Mutating a minibinder against a Leucobacter protein

The target was a putative translation initiation inhibitor from Leucobacter, possibly one domain of it: MTASRIHRYPVDTGAALSAEFTVLDGTAYFTVIPSAPGGGLSDGGILAQSEAVFDNLERKLAKIGAELASIAQMTIYLVDIGETRAAFNEVYARRMPQGRMPIRCAVGVAALARPDMLVEVSAVAEVPDTEG

The starting design was a 77-residue minibinder: HVTKQDIDDTIFAHDLARKQIVRLQNRIKAARKDGSLGDGERAALIKKLEDMIAIAHEVVAETAATLERLLAEYAAQ

The binder's first helix ran from the target strands carrying H7, Y9 and V23 to the loops around G65 and P128. Its second helix covered target Y9 and the helix bearing R59, A62 and K63. All structures and outcomes here came from prediction, not measurement, so real binding may differ. Each candidate was made from the current lead, initially the starting design, and compared with it. Mutations always refer to the binder.

The first candidate, Q20->E + R23->E, was far inferior by the score. Binder Q20 had rested on target G65, while R23 had hydrogen-bonded to that glycine's backbone and touched target P128. The model could not place the candidate reliably. Two new negative charges may have suited these loops poorly, since the target has acids nearby at E67 and D129.

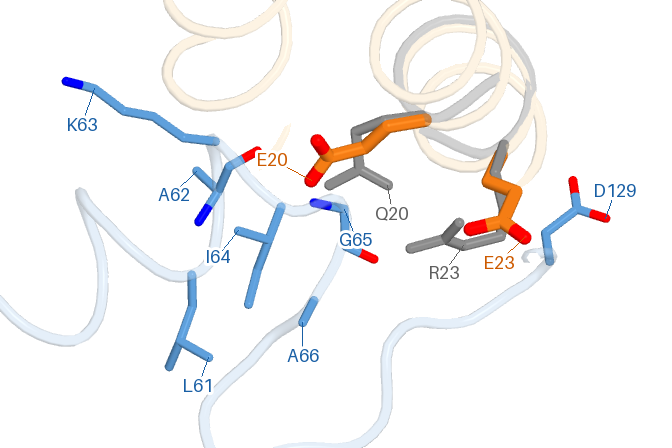
Q20->E + R23->E overlaid on the earlier pose near target I64, G65 and D129, with old side chains gray, new ones orange and target residues blue. Each close-up shows one of several predicted models, with close polar atoms joined by dashes; the text follows the consensus of the predictions, so the two can differ.

D9->K + R27->I + E58->Y also proved far inferior. Binder D9 had hydrogen-bonded to target H7, and R27 had formed a salt bridge with target E67, whereas the binder's E58 had no stable partner. No trustworthy pose emerged, perhaps because reversing one charge and deleting another removed polar anchors at both ends of the first helix.

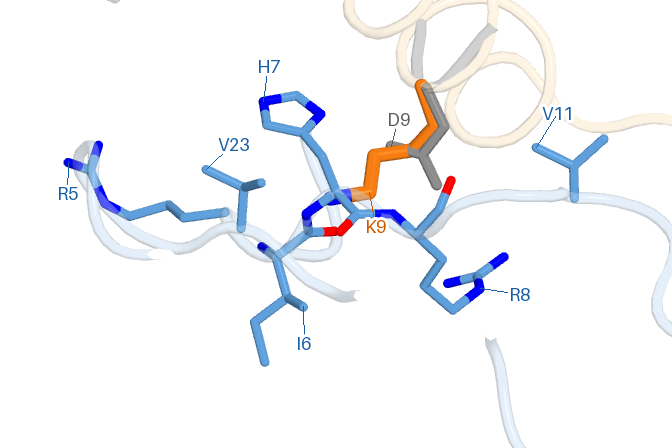
D9->K overlaid on the earlier pose beside target I6, H7 and R8.

By the score, F12->T + Q20->W was far inferior too. Threonine offered little to replace the ring that had covered target H7 and V23, and tryptophan added bulk beside target G65. Either could have mattered, but the pose was too uncertain to tell.

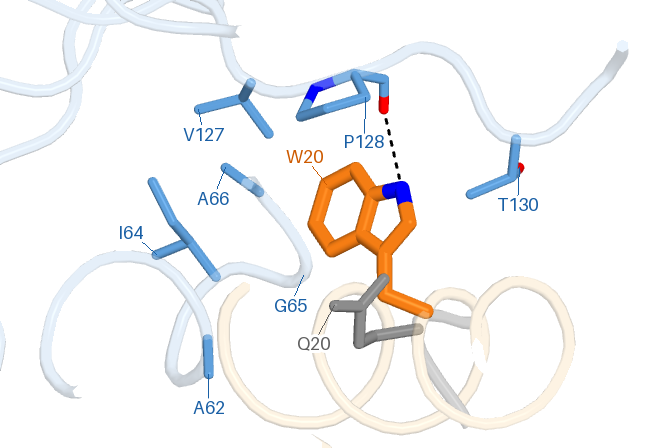
Q20->W near target I64, G65 and P128.

K19->R + D51->W was far superior by the score and became the current lead. Neither original residue had held a lasting contact. Now R19 hydrogen-bonded to target T130, and W51 lay across target E58, R59 and A62. Binder Q20 also gained a hydrogen bond to the backbone of target P128. Arginine's reach and the replacement of an acid near target E58 with a broad ring were both plausible benefits, though their shares could not be separated.

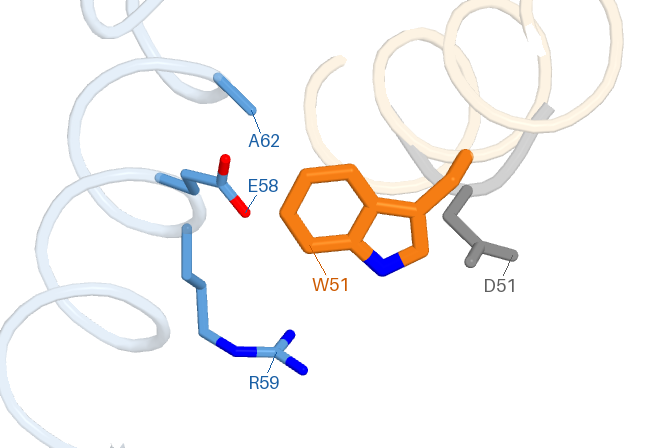
D51->W beside target E58, R59 and A62.

Against this lead, D8->E + Q20->H was far inferior. Binder position 8 gave up only a glancing touch on target H7. H20 hydrogen-bonded to the backbone of target A62 but lacked glutamine's contacts with target I64 and P128. Binder R19 and R23 shifted from target T130 to salt bridges with target D129, showing that new ion pairs need not make up for a disturbed arrangement.

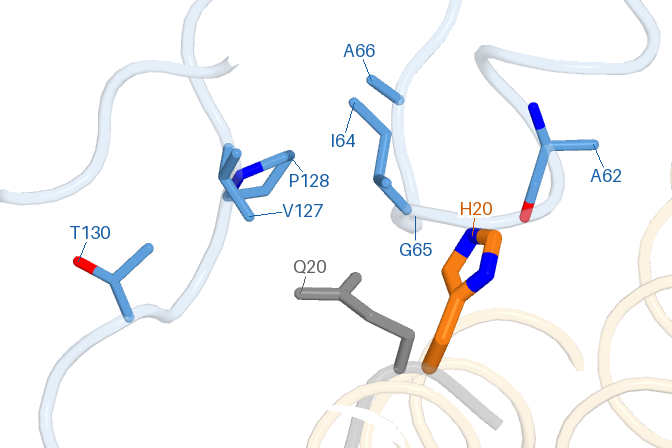
Q20->H among target A62, I64, G65 and P128.

The candidate D6->E + I55->R + R69->V was inferior by the score. Binder position 6 still touched target V11, and position 69 had no regular partner before or after. R55 kept isoleucine's contact with target A62 but lost target K63, possibly because a positive side chain was unwelcome between target R59 and K63.

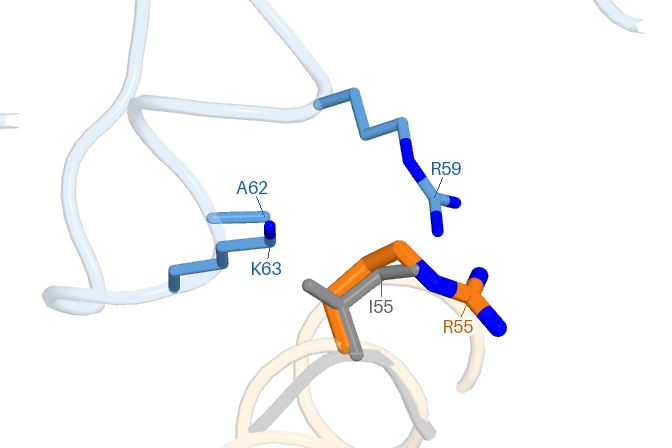
I55->R beside target R59, A62 and K63.

With D6->I + F12->S, the result was far inferior. Binder I6 only grazed target V11, and serine reached neither target H7 nor V23. Binder D9 and A13 also lost their contacts with target H7 and Y9, suggesting that the phenylalanine had helped seat this whole stretch of helix.

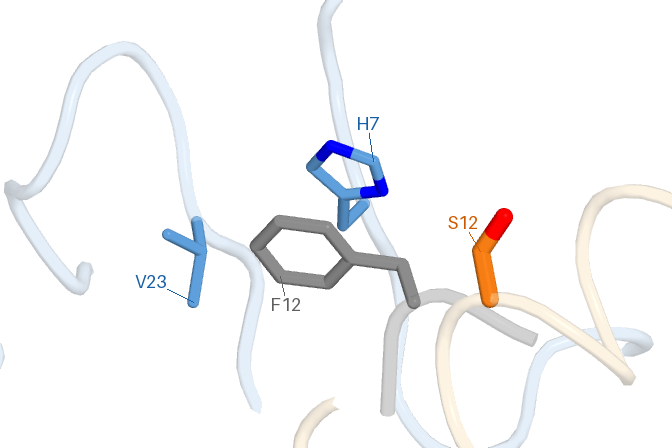
F12->S near target H7 and V23.

K4->R + A13->F + A56->L scored as superior and took over as the current lead, retaining R19 and W51. Binder position 4 stayed out of steady contact. Where alanine had touched only target Y9, F13 spread over target H7, R8, Y9, F21 and V23. L56 turned a faint contact with target A62 into packing against A62, K63 and G65. Both larger hydrophobic residues probably filled space that alanine had left empty, although neither was tested alone.

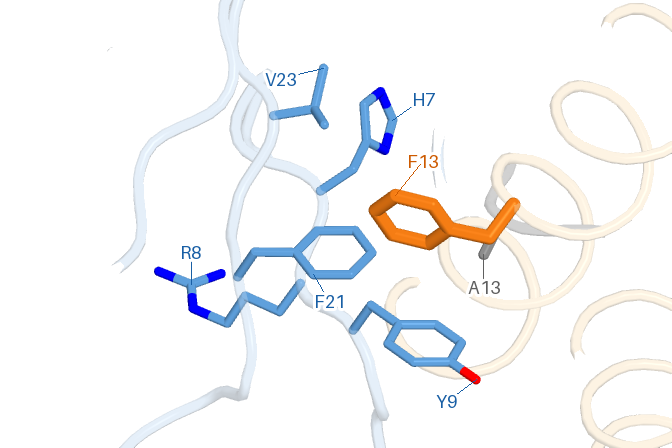
A13->F against target H7, R8, Y9, F21 and V23.

Next came T10->N + V59->R, which was inferior by the score. Binder N10 made fuller contact with target V11. R59 on the binder kept valine's partners, target Y9 and K63, and added a salt bridge to target E20. However, its charge sat close to that of K63, and binder L56 lost target G65, which may have outweighed the gains.

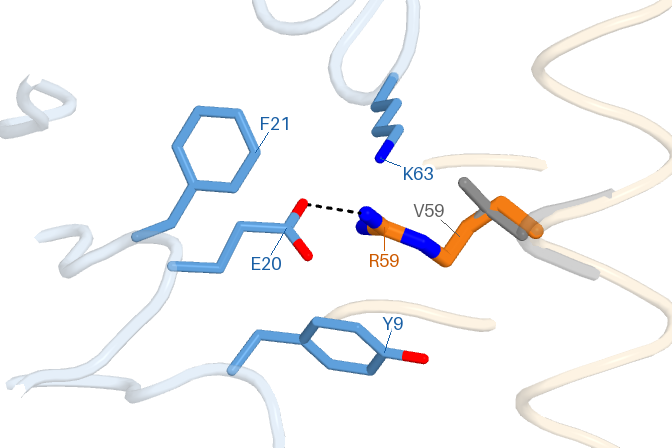
V59->R among target Y9, E20, F21 and K63.

F12->W + L56->A + E62->N likewise came out inferior. W12 preserved the packing on target H7 and V23 and added a hydrogen bond to H7. The visible losses lay on the second helix, where alanine gave up leucine's contacts and asparagine lost glutamate's hydrogen bond to target Y9. The tryptophan itself may therefore have been tolerated.

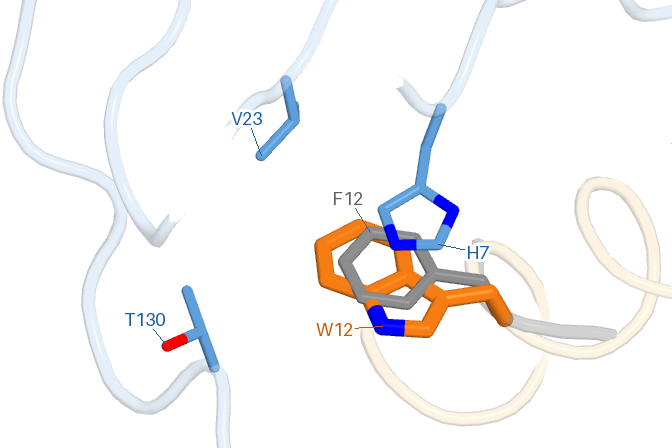
F12->W near target H7, V23 and T130.

The score put K48->M + L56->K + L70->Y far below the current lead. Methionine removed a salt bridge to target E67, and Y70 only brushed target P10 and V11. K56 hydrogen-bonded to the backbone of target K63 but no longer packed against A62. Binder L16 also left target I64 and V127 for D129 and T130, probably a poor exchange for a hydrophobic side chain.

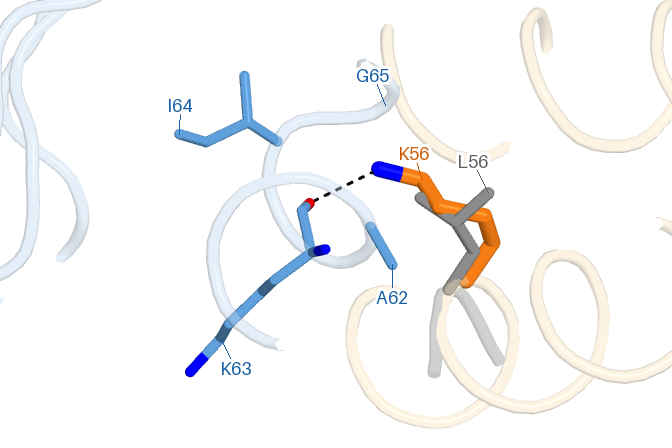
L56->K beside target A62, K63, I64 and G65.

F12->L + I55->L + T63->S was inferior by the score, conservative as it looked. L12 reached target H7 but not V23, L55 traded target K63 for R59, and binder position 63 remained marginal at target Y9. Binder L16 and L56 lost target I64 and G65, respectively. Shape seemed to matter as well as hydrophobicity.

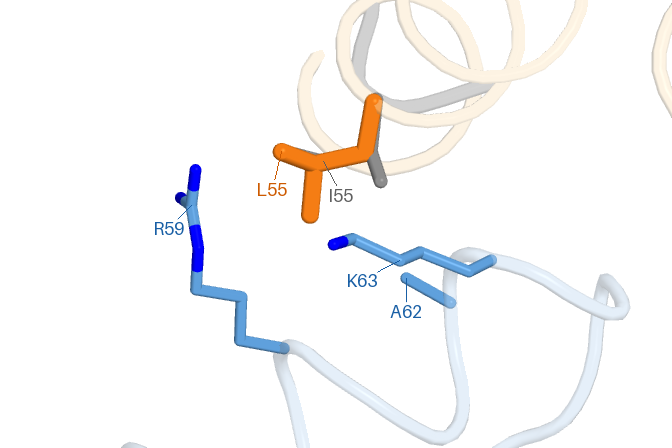
I55->L beside target R59, A62 and K63.

For R19->Y + R23->F + V59->F, the outcome was again inferior. Y19 touched target E131 instead of bonding to T130, and F23 lost all of arginine's stable contacts, including the hydrogen bond to target G65. F59 added target F21 to valine's partners, but binder I55 and L56 each lost some packing. The rings apparently could not replace the arginines' polar interactions.

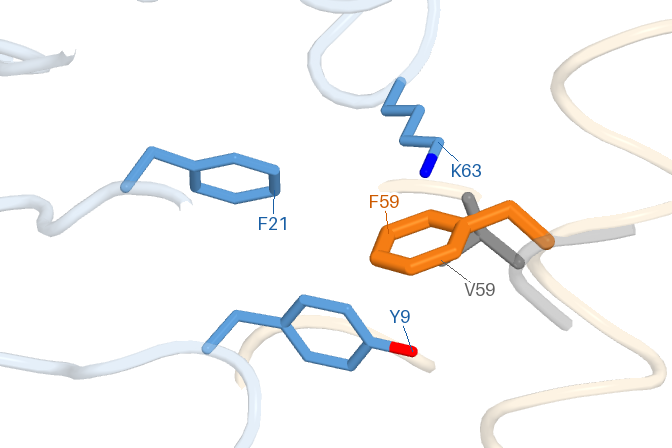
V59->F among target Y9, F21 and K63.

W51->Y + L70->I was about level by the score, so the current lead stayed. Y51 only skimmed target R59, and position 70 lost a faint touch on target V11. That so much tryptophan packing could go at little cost suggested it was not essential. The earlier gain may have owed more to R19 or to removing binder D51.

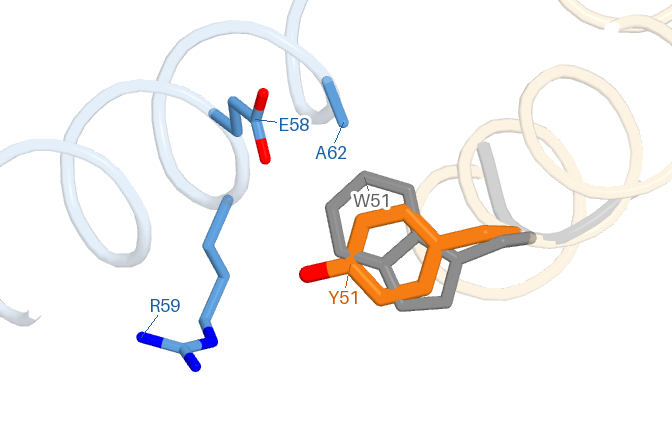
W51->Y beside target E58, R59 and A62.

The pair L16->F + R19->K was inferior. F16 kept leucine's partners, target I64 and V127, while K19 touched target T130 without arginine's hydrogen bond. Binder Q20 and R23 lost target I64 and T130, respectively. The missing bond, the bulkier ring or both could have unsettled these neighbors.

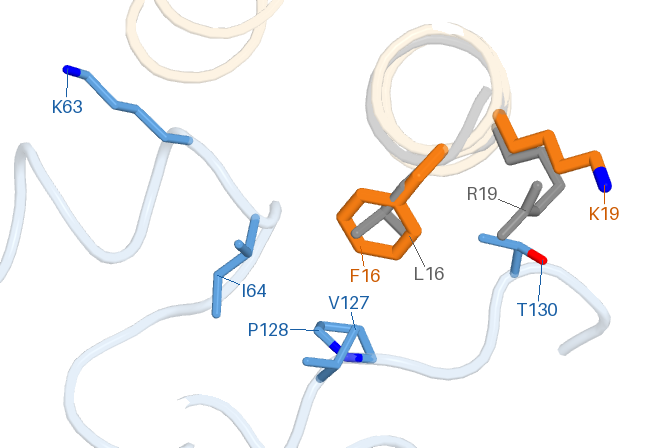
L16->F + R19->K near target I64, V127, P128 and T130.

D9->V + R23->H + E62->F ranked as far inferior. The original side chains had hydrogen-bonded to target H7 and the R8 backbone, to the G65 backbone, and to Y9, respectively. Valine and phenylalanine side chains cannot make such bonds, and histidine is shorter than arginine, which might explain why no dependable pose was found.

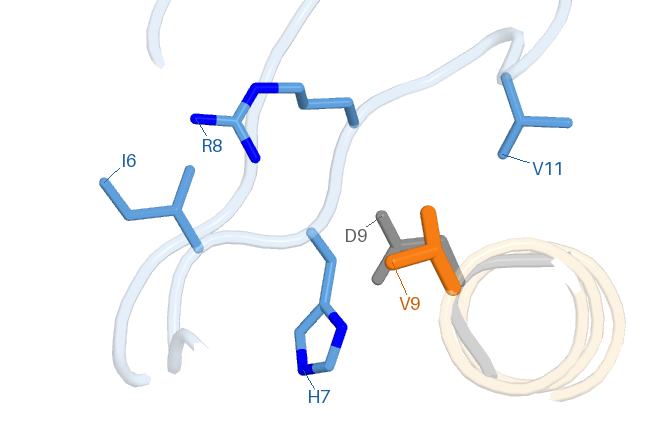
D9->V overlaid on the earlier pose near target I6, H7 and R8.

By the score, F13->W + R19->M + R23->D was also far inferior. W13 kept phenylalanine's partners and added a hydrogen bond to the backbone of target R8, though binder D9 lost its own bond there. M19 touched target T130 without bonding, and D23 had no lasting contact. Losing both arginines seemed the likeliest cause, but the larger ring could not be cleared.

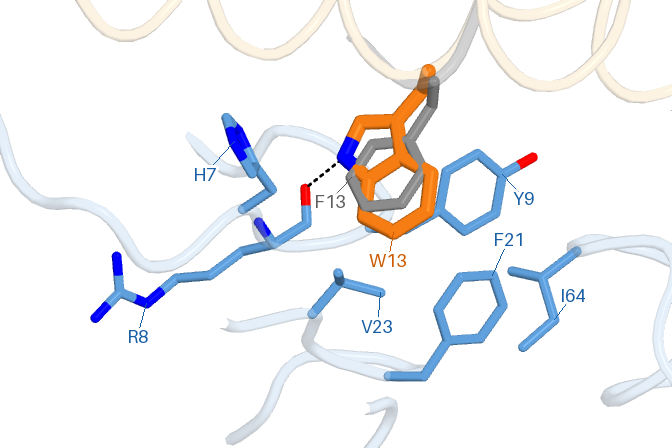
F13->W against target H7, R8, Y9, F21 and V23.

The candidate Q5->I + Q20->V + R23->M was far inferior by the score. These binder positions had hydrogen-bonded to the target backbone at S4, P128 and G65, respectively. With nonpolar replacements the model settled on no credible pose, consistent with exposed backbone needing polar partners.

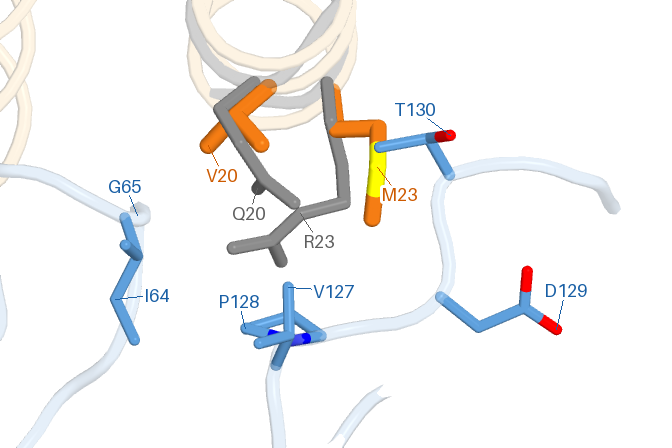
Q20->V + R23->M overlaid on the earlier pose near target G65, P128 and T130.

Q20->N + R27->K + L70->P turned out inferior. The shorter N20 kept only target G65, losing I64, T130 and the bond to P128. K27 scarcely reached target E67, where arginine had made a salt bridge. Proline lost a faint touch on target V11 and may have strained the binder's helix. Similar chemistry with less reach appeared insufficient.

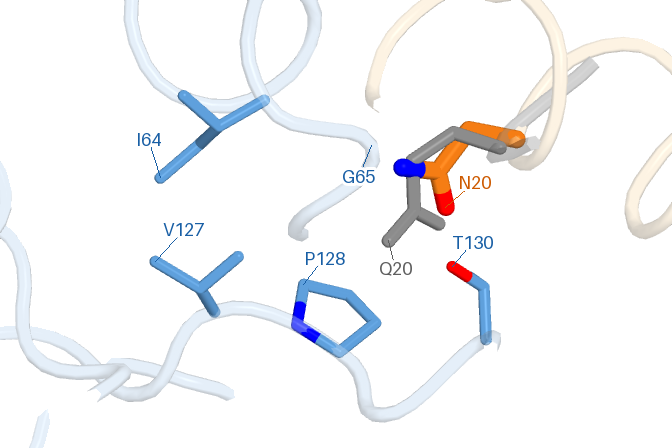
Q20->N among target I64, G65, P128 and T130.

The best design overall carried K4->R + A13->F + K19->R + D51->W + A56->L. It was far superior to the start by the score, with a confidently predicted interface and this sequence: HVTRQDIDDTIFFHDLARRQIVRLQNRIKAARKDGSLGDGERAALIKKLEWMIAILHEVVAETAATLERLLAEYAAQ

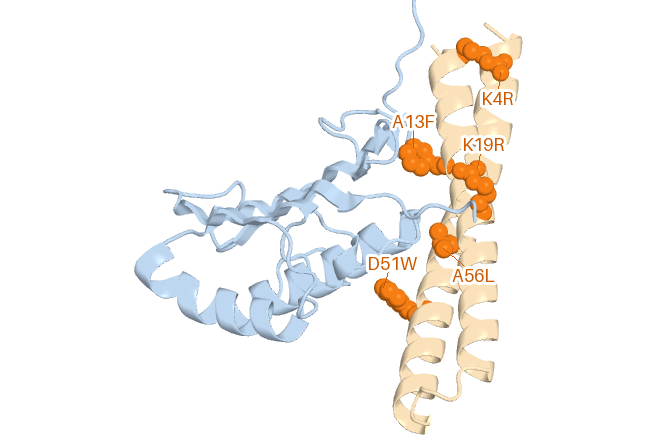
The whole final complex, with the target pale blue, the binder pale orange and side chains that differ from the start as orange spheres.

Because mutations came in groups, the lessons for single positions remained inferences. The predictions favored aromatic residues at binder positions 12 and 13 over the target strands around H7, Y9, F21 and V23, with L16 against target I64 and V127. Along target A62 and K63, they favored aliphatic packing from binder I55, L56 and V59. Binder position 51 appeared to accept either tryptophan or tyrosine.

Around this packing, the predictions favored polar side chains of the right length: binder R19, Q20 and R23 for target T130 and the backbone at P128 and G65, R27 and K48 for target E67, and Q5, D9 and E62 for target S4, H7 and Y9. They argued against small residues at binder position 12, positive charges crowding target K63, and acidic, shortened or nonpolar replacements at binder positions 20 and 23.